Designing a nanobody against a plant dehydrogenase/reductase

How can a binder grip a surface where polar side chains and exposed backbone lie among nonpolar patches? Burying a polar group costs it its contact with water, so every side chain has to balance hydrogen bonding against close packing. This nanobody faces that problem on the helices, strands and loops of a short-chain dehydrogenase/reductase from a flowering plant (Pentapetalae). All structures and binding effects here are computed estimates, not measurements.

Target sequence: MWWFERNDLSGFSASSTAEQVTEGIDGSGLTAIVTGASSGIGFETARVLALRGVHVVMAVRNIAAGNEVQGTIIKENPCAKVNAMELDLSSIASVRKFATEFNSSGLPLNILM

Starting nanobody: EVQLVESGGGVVQPGGSLRLSCVASRITSIILQMAWYRQTPGNQRDWLATITYGGTAYYADSVKGRFTVSRDNAKNTVYLQMNSLRPEDTALYYCRDMTHDYWGQGTLVTVSS

Numbering is sequential along each chain, not by an antibody scheme. Every substitution is in the binder, and each round is built on and compared with the running best.

In round 1, binder Gln33, in the CDR1 loop, hydrogen-bonds to target Gln70 and the Ala84 backbone and rests against Asn83. What's the verdict on Gln33Leu?

Prediction: favourable, binding improves. The pose shifts, and leucine lies against target Lys81 and Asn83. A nonpolar side chain may suit this strand better than an amide does. This becomes the running best.

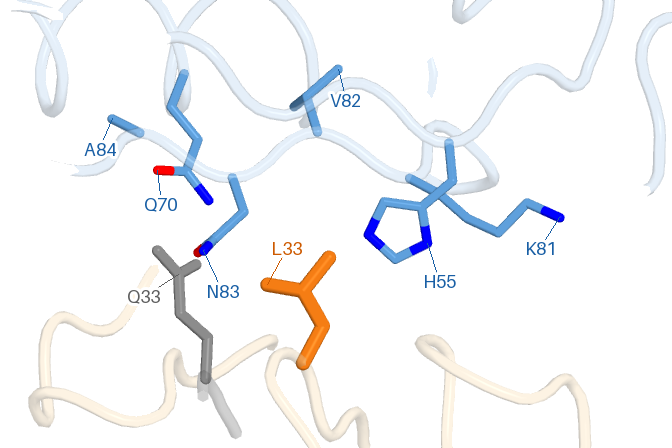
Gln33Leu near target Gln70, Lys81, Asn83 and Ala84, with the old side chain gray, the new one orange and target residues blue. In every panel, a dashed line is a polar contact in that particular model; some don't hold up in repeat predictions, and the text doesn't count them.

Round 2 tries Thr50Asp/Tyr58Phe/Thr99Ile. In CDR2, Thr50 grazes target Ile74, while Tyr58 hydrogen-bonds to Gln70 and the Asn67 backbone and covers Gly71 and Ile74. In CDR3, Thr99 meets target His55 and Leu107. Should this set be avoided?

Prediction: yes, binding drops sharply. No reliable pose emerges. A charge beside nonpolar Ile74 could be costly, but no single substitution can be blamed.

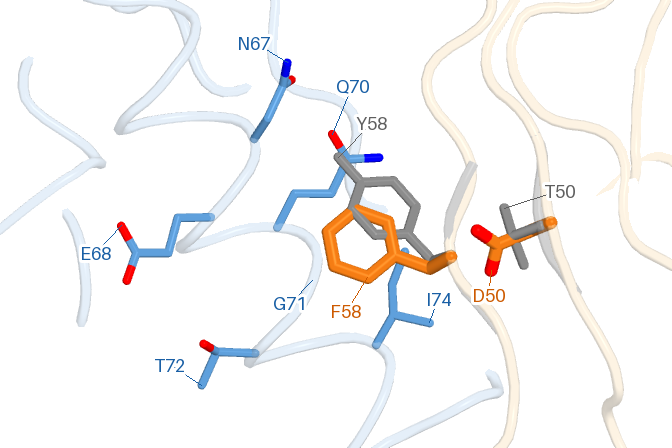
Tyr58Phe and Thr50Asp overlaid on the earlier pose, near target Asn67, Gln70 and Ile74.

In round 3, binder Leu33 touches target Lys81 and Asn83. In CDR3, Met98 leans on that lysine and Asp101 forms a salt bridge with it. Does Leu33Val/Met98Leu/Asp101Ser leave binding intact?

Prediction: no, it impairs binding severely, leaving the complex uncertain. All three substitutions alter partners of target Lys81, which may be too much at once.

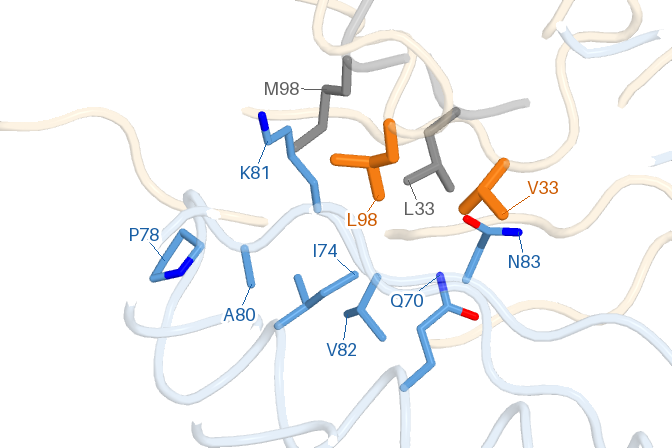
Met98Leu and Leu33Val near target Lys81, Val82 and Asn83.

Round 4 returns to binder Tyr58, hydrogen-bonded to the target helix at Asn67 and Gln70. Would Tyr58Phe alone tighten or loosen the grip?

Prediction: tighten it. The ring sits against target Asn67, Gln70 and Gly71 without hydrogen bonds, suggesting that the hydroxyl does not repay the cost of burial. Phe58 is kept, and round 2's failure evidently involves its other substitutions.

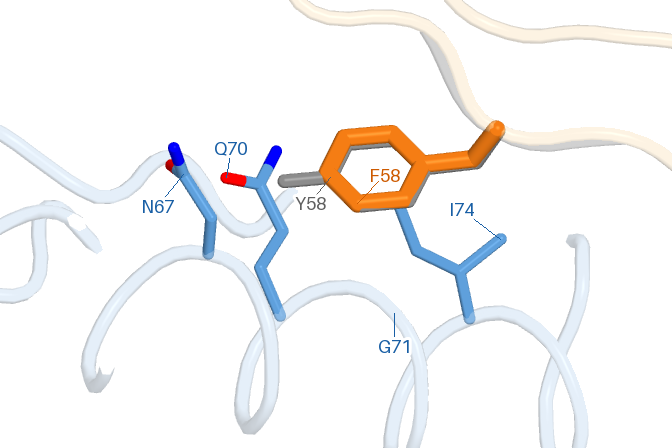
Tyr58Phe beside target Asn67, Gln70, Gly71 and Ile74.

Round 5 concerns binder Met98, which lies along target Lys81. Can you order Met98Ala without worrying about losing binding?

Prediction: no, binding likely drops. Alanine only brushes target His55 and Lys81. In this pose, new backbone hydrogen bonds from binder Arg96 and Thr99 apparently cannot replace methionine's packing.

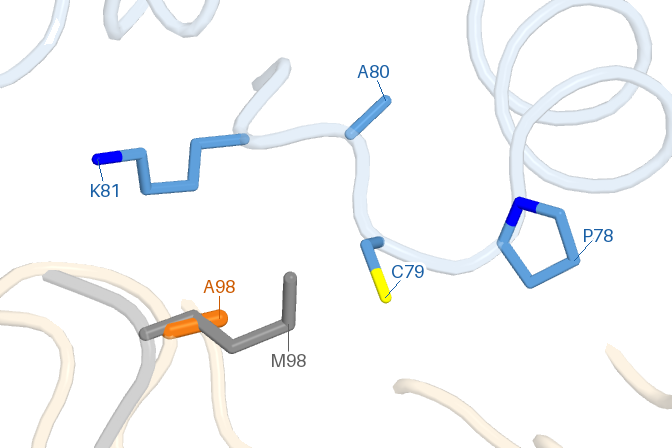
Met98Ala near target Cys79, Ala80 and Lys81.

In round 6, binder Ile30 in CDR1 touches target Glu101, Ser104 and Ser105, Leu33 now spans Lys81 to Asn83, and Arg96 in CDR3 skims Cys79 and Lys81. True or false: with Ile30Leu/Leu33Gly/Arg96Met, the binder holds less well than the running best.

Prediction: true, far less well. Leu30 loses target Ser105, Met96 finds no lasting partner, and Gly33 offers only a backbone hydrogen bond to Asn83. Stripping the side chain from position 33 is a plausible cause, though not an isolated one.

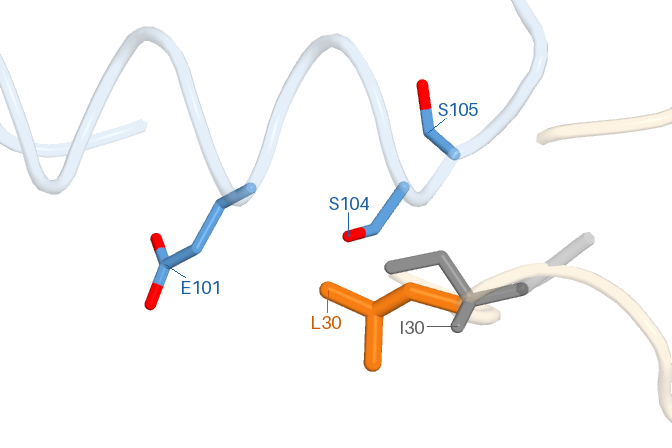
Ile30Leu beside target Glu101, Ser104 and Ser105.

Round 7 changes only binder Leu33, which rests on target Lys81, Val82 and Asn83. What's the verdict on Leu33Arg?

Prediction: unfavourable, with much weaker binding and no dependable pose. Arginine probably suffers from bringing a positive charge into a packed site beside target Lys81.

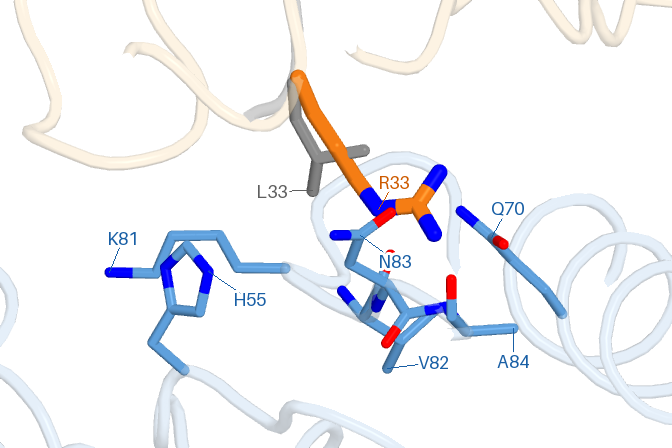
Leu33Arg overlaid on the earlier pose, near target Lys81, Val82 and Asn83.

Round 8 tries Ile30Leu/Tyr53Trp/Thr56Leu. Ile30 touches target Glu101, Ser104 and Ser105, while in CDR2, Tyr53 grazes Glu101 and Thr56 meets Asn67. Should this set be avoided?

Prediction: yes, binding drops. Leu30 keeps only target Ser104, Trp53 finds no stable partner, and Leu56 stays on Asn67. Binder Met98 also leaves target Lys81. The added bulk seems to buy no packing.

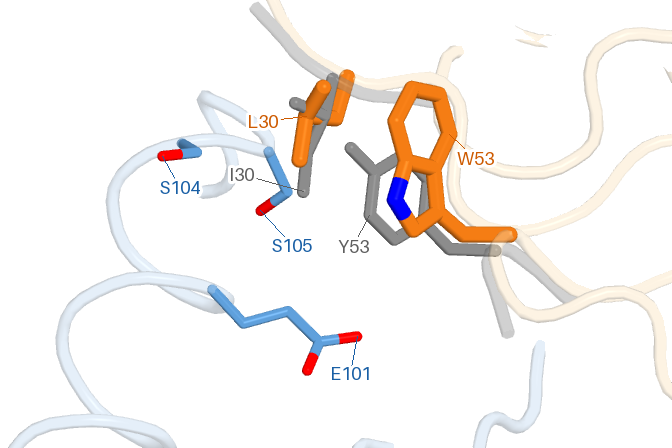
Ile30Leu and Tyr53Trp near target Glu101, Ser104 and Ser105.

In round 9, binder Ser29 in CDR1 hydrogen-bonds to the backbone of target Ser105, Leu33 covers Lys81 to Asn83, and Met98 touches Lys81. Does Ser29Lys/Leu33Gln/Met98Ser leave binding intact?

Prediction: no, it impairs binding greatly. Lys29 lies against target Ser105 and Gly106 without serine's hydrogen bond, Gln33 regains its original contacts, and Ser98 bonds to Asn83 through its backbone. Undoing round 1 probably contributes.

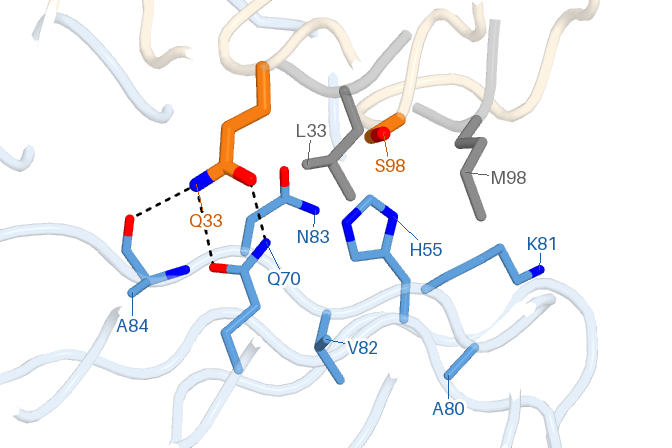
Leu33Gln and Met98Ser near target Gln70, Lys81, Asn83 and Ala84.

Round 10 tries Ile30Gln/Leu33Trp/Arg96Gly. Ile30 sits by target Glu101, Ser104 and Ser105, Leu33 covers Lys81 to Asn83, and Arg96 skims Cys79 and Lys81. Would this tighten or loosen the grip?

Prediction: tighten it. The pose shifts, and Trp33 spreads over target Val57, Asn83, Met85 and Leu107 while hydrogen-bonding to the Ala84 backbone. Gln30 adds a hydrogen bond to target Ser104, and Gly96 has no lasting contact. Tryptophan's broad ring and NH donor plausibly suit this mixed surface, though the credit cannot be divided. All three carry forward.

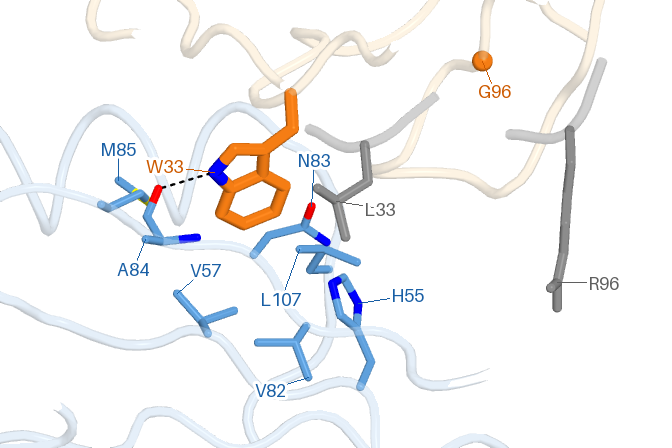
Leu33Trp and Arg96Gly, with target Val57, Asn83, Ala84, Met85 and Leu107.

In round 11, binder Leu32 in CDR1 touches target Met85, Glu101 and Ser105, Trp33 fills its new site, and binder Asp101 pairs with target Lys81. Can you order Leu32Ile/Trp33Phe/Asp101Asn without worrying about losing binding?

Prediction: no, binding likely falls steeply, and no trustworthy pose remains. These conservative-looking substitutions remove a ring NH and a charge and move a branch point, any of which could matter.

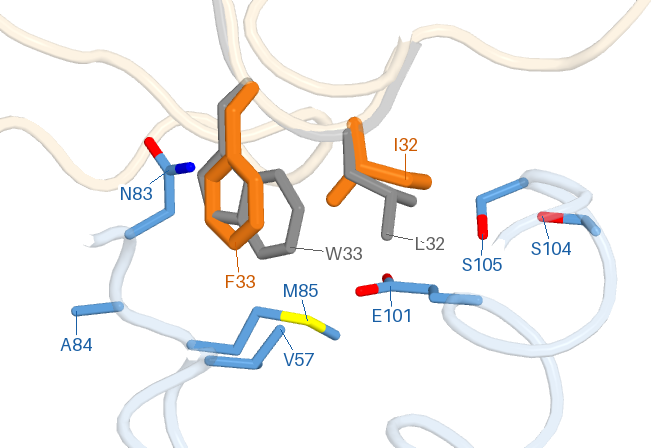
Trp33Phe and Leu32Ile overlaid on the earlier pose, near target Val57, Ala84, Met85 and Glu101.

In round 12, binder Trp33 lies by target Asn83 and Met85, Phe58 now touches Ile63, Gly66, Asn67 and Ala84, and the backbone of neighbouring binder Tyr59 bonds to target Asn67. True or false: with Trp33His/Phe58Tyr/Tyr59Ser, the binder holds less well than the running best.

Prediction: true, much less well, with its placement unresolved. A smaller, more polar ring at 33 and the restored hydroxyl at 58 are both suspects, and Tyr59Ser cannot be cleared.

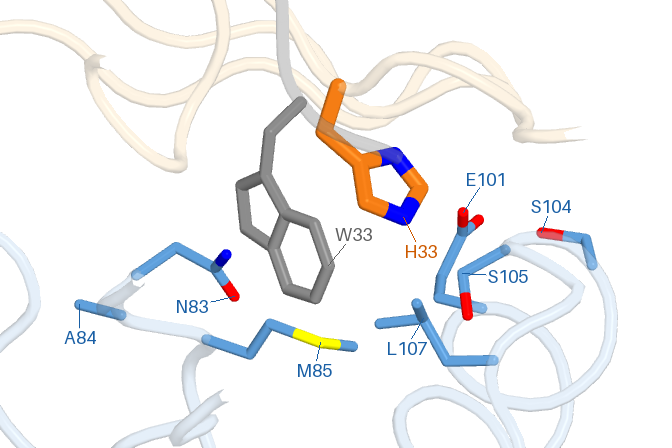
Trp33His near target Asn83, Ala84, Met85 and Leu107.

In round 13, binder Gln30 hydrogen-bonds to target Ser104, Trp33 covers Val57, Asn83, Met85 and Leu107, and Thr56 touches Ile63. What's the verdict on Gln30Ile/Trp33Gln/Thr56Ile?

Prediction: unfavourable, with far weaker binding. The pose shifts, Ile30 loses the side-chain bond to target Ser104, Ile56 meets Asn67, and Gln33 merely hydrogen-bonds to Asn83. Losing tryptophan's packing is a likely contributor.

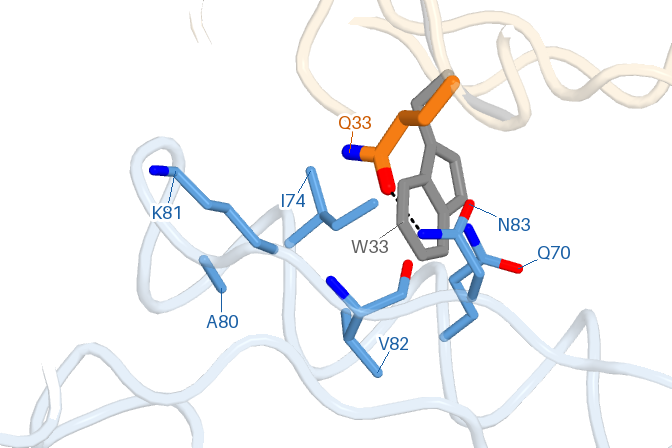
Trp33Gln, with the old binder overlaid on the new pose, near target Gln70, Lys81 and Asn83.

Round 14 examines binder Asp101 and its salt bridge to target Lys81. Should Asp101Trp be avoided?

Prediction: not necessarily; it's about neutral. Tryptophan lies against target His55 and Lys81 and hydrogen-bonds to the histidine, apparently compensating for the lost charge pair. The running best stays as it is.

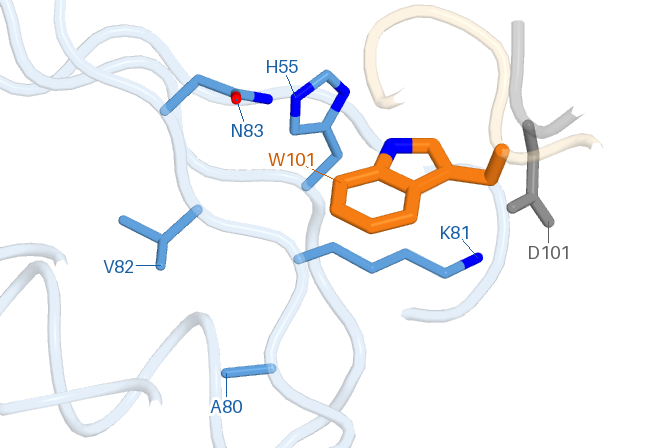
Asp101Trp beside target His55 and Lys81.

In round 15, binder Ser29 bonds to the backbone of target Ser105, Thr52 in CDR2 grazes Ala84, and Asp101 pairs with Lys81. Does Ser29Asn/Thr52Asn/Asp101Trp leave binding intact?

Prediction: yes, and it improves it. Asn29 rests on target Ser105 and Gly106, Asn52 has no steady partner, and Trp101 meets His55 and Lys81. Since Asp101Trp alone is neutral, the gain presumably involves one or both asparagines, although the contacts do not show how. All three are kept.

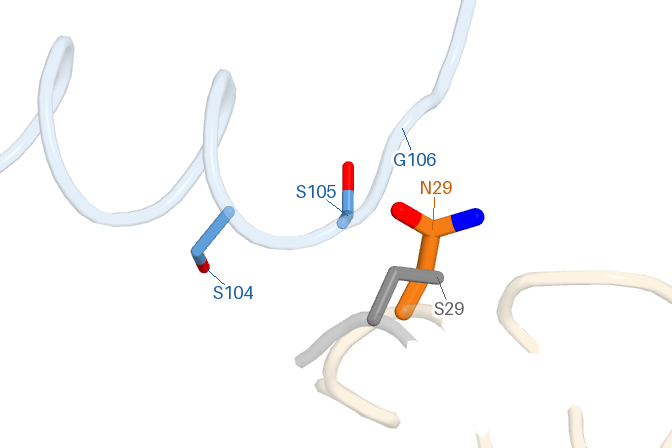
Ser29Asn beside target Ser104, Ser105 and Gly106.

Round 16 turns to binder Gly96, which makes no lasting contact with the target. Would Gly96Arg tighten or loosen the grip?

Prediction: neither, likely. Arginine finds no partner either, so this position seems to matter little in the present pose. The substitution is not kept.

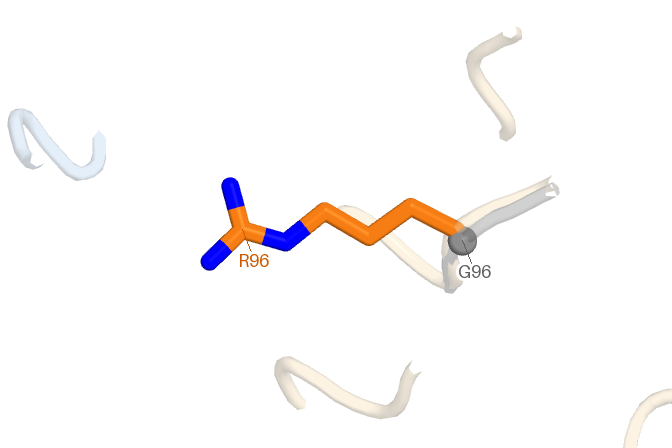
Gly96Arg, with no target residue close enough to draw.

In round 17, binder Tyr53 and Gly96 lack steady partners, and Met98 bonds to target Asn83 through its backbone. Can you order Tyr53Leu/Gly96Arg/Met98Ala without worrying about losing binding?

Prediction: yes, binding should improve. Leu53 brushes target Glu101, Arg96 brushes Lys81, and Ala98 retains the backbone bond. Unlike in round 5, methionine has no packing on Lys81 to lose, which may be why alanine is tolerated. These light contacts do not explain the gain itself. All three are kept.

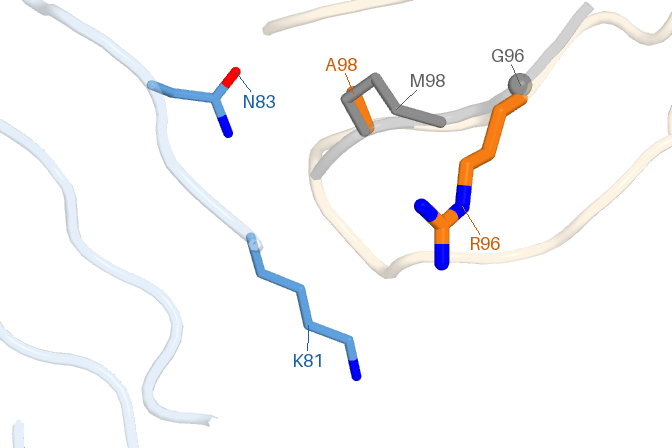
Met98Ala and Gly96Arg near target Lys81 and Asn83.

This is the best design overall, with a confidently modelled interface and much stronger predicted binding than the start. It carries Ser29Asn/Ile30Gln/Gln33Trp/Thr52Asn/Tyr53Leu/Tyr58Phe/Met98Ala/Asp101Trp, with position 96 back at its original arginine.

Final nanobody: EVQLVESGGGVVQPGGSLRLSCVASRITNQILWMAWYRQTPGNQRDWLATINLGGTAFYADSVKGRFTVSRDNAKNTVYLQMNSLRPEDTALYYCRDATHWYWGQGTLVTVSS

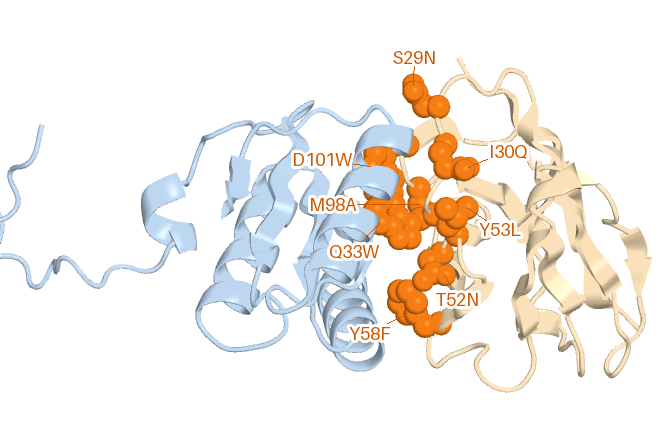
The whole final complex, with the target pale blue, the binder pale orange and side chains that differ from the start as orange spheres.

What does this target want? The predictions favour a large, mostly nonpolar side chain at binder position 33. The best designs use tryptophan, covering target Val57, Asn83 and Met85 and bonding to the Ala84 backbone, with binder Leu32 alongside. At position 58 they favour phenylalanine over tyrosine against the helix bearing target Asn67.

Around this core, binder Asn29, Gln30 and His100 engage target Ser104 to Gly106, partly through backbone hydrogen bonds, while framework Trp47 covers target Ile74. Binder position 101 accepts either aspartate or tryptophan beside target Lys81. Position 98 appears to need bulk only in poses where it leans on that lysine.

The predictions argue against arginine at position 33, and every combination that shrinks the side chain there also fares badly. They give little reason to guard a side-chain hydrogen bond or salt bridge for its own sake when good packing can take its place.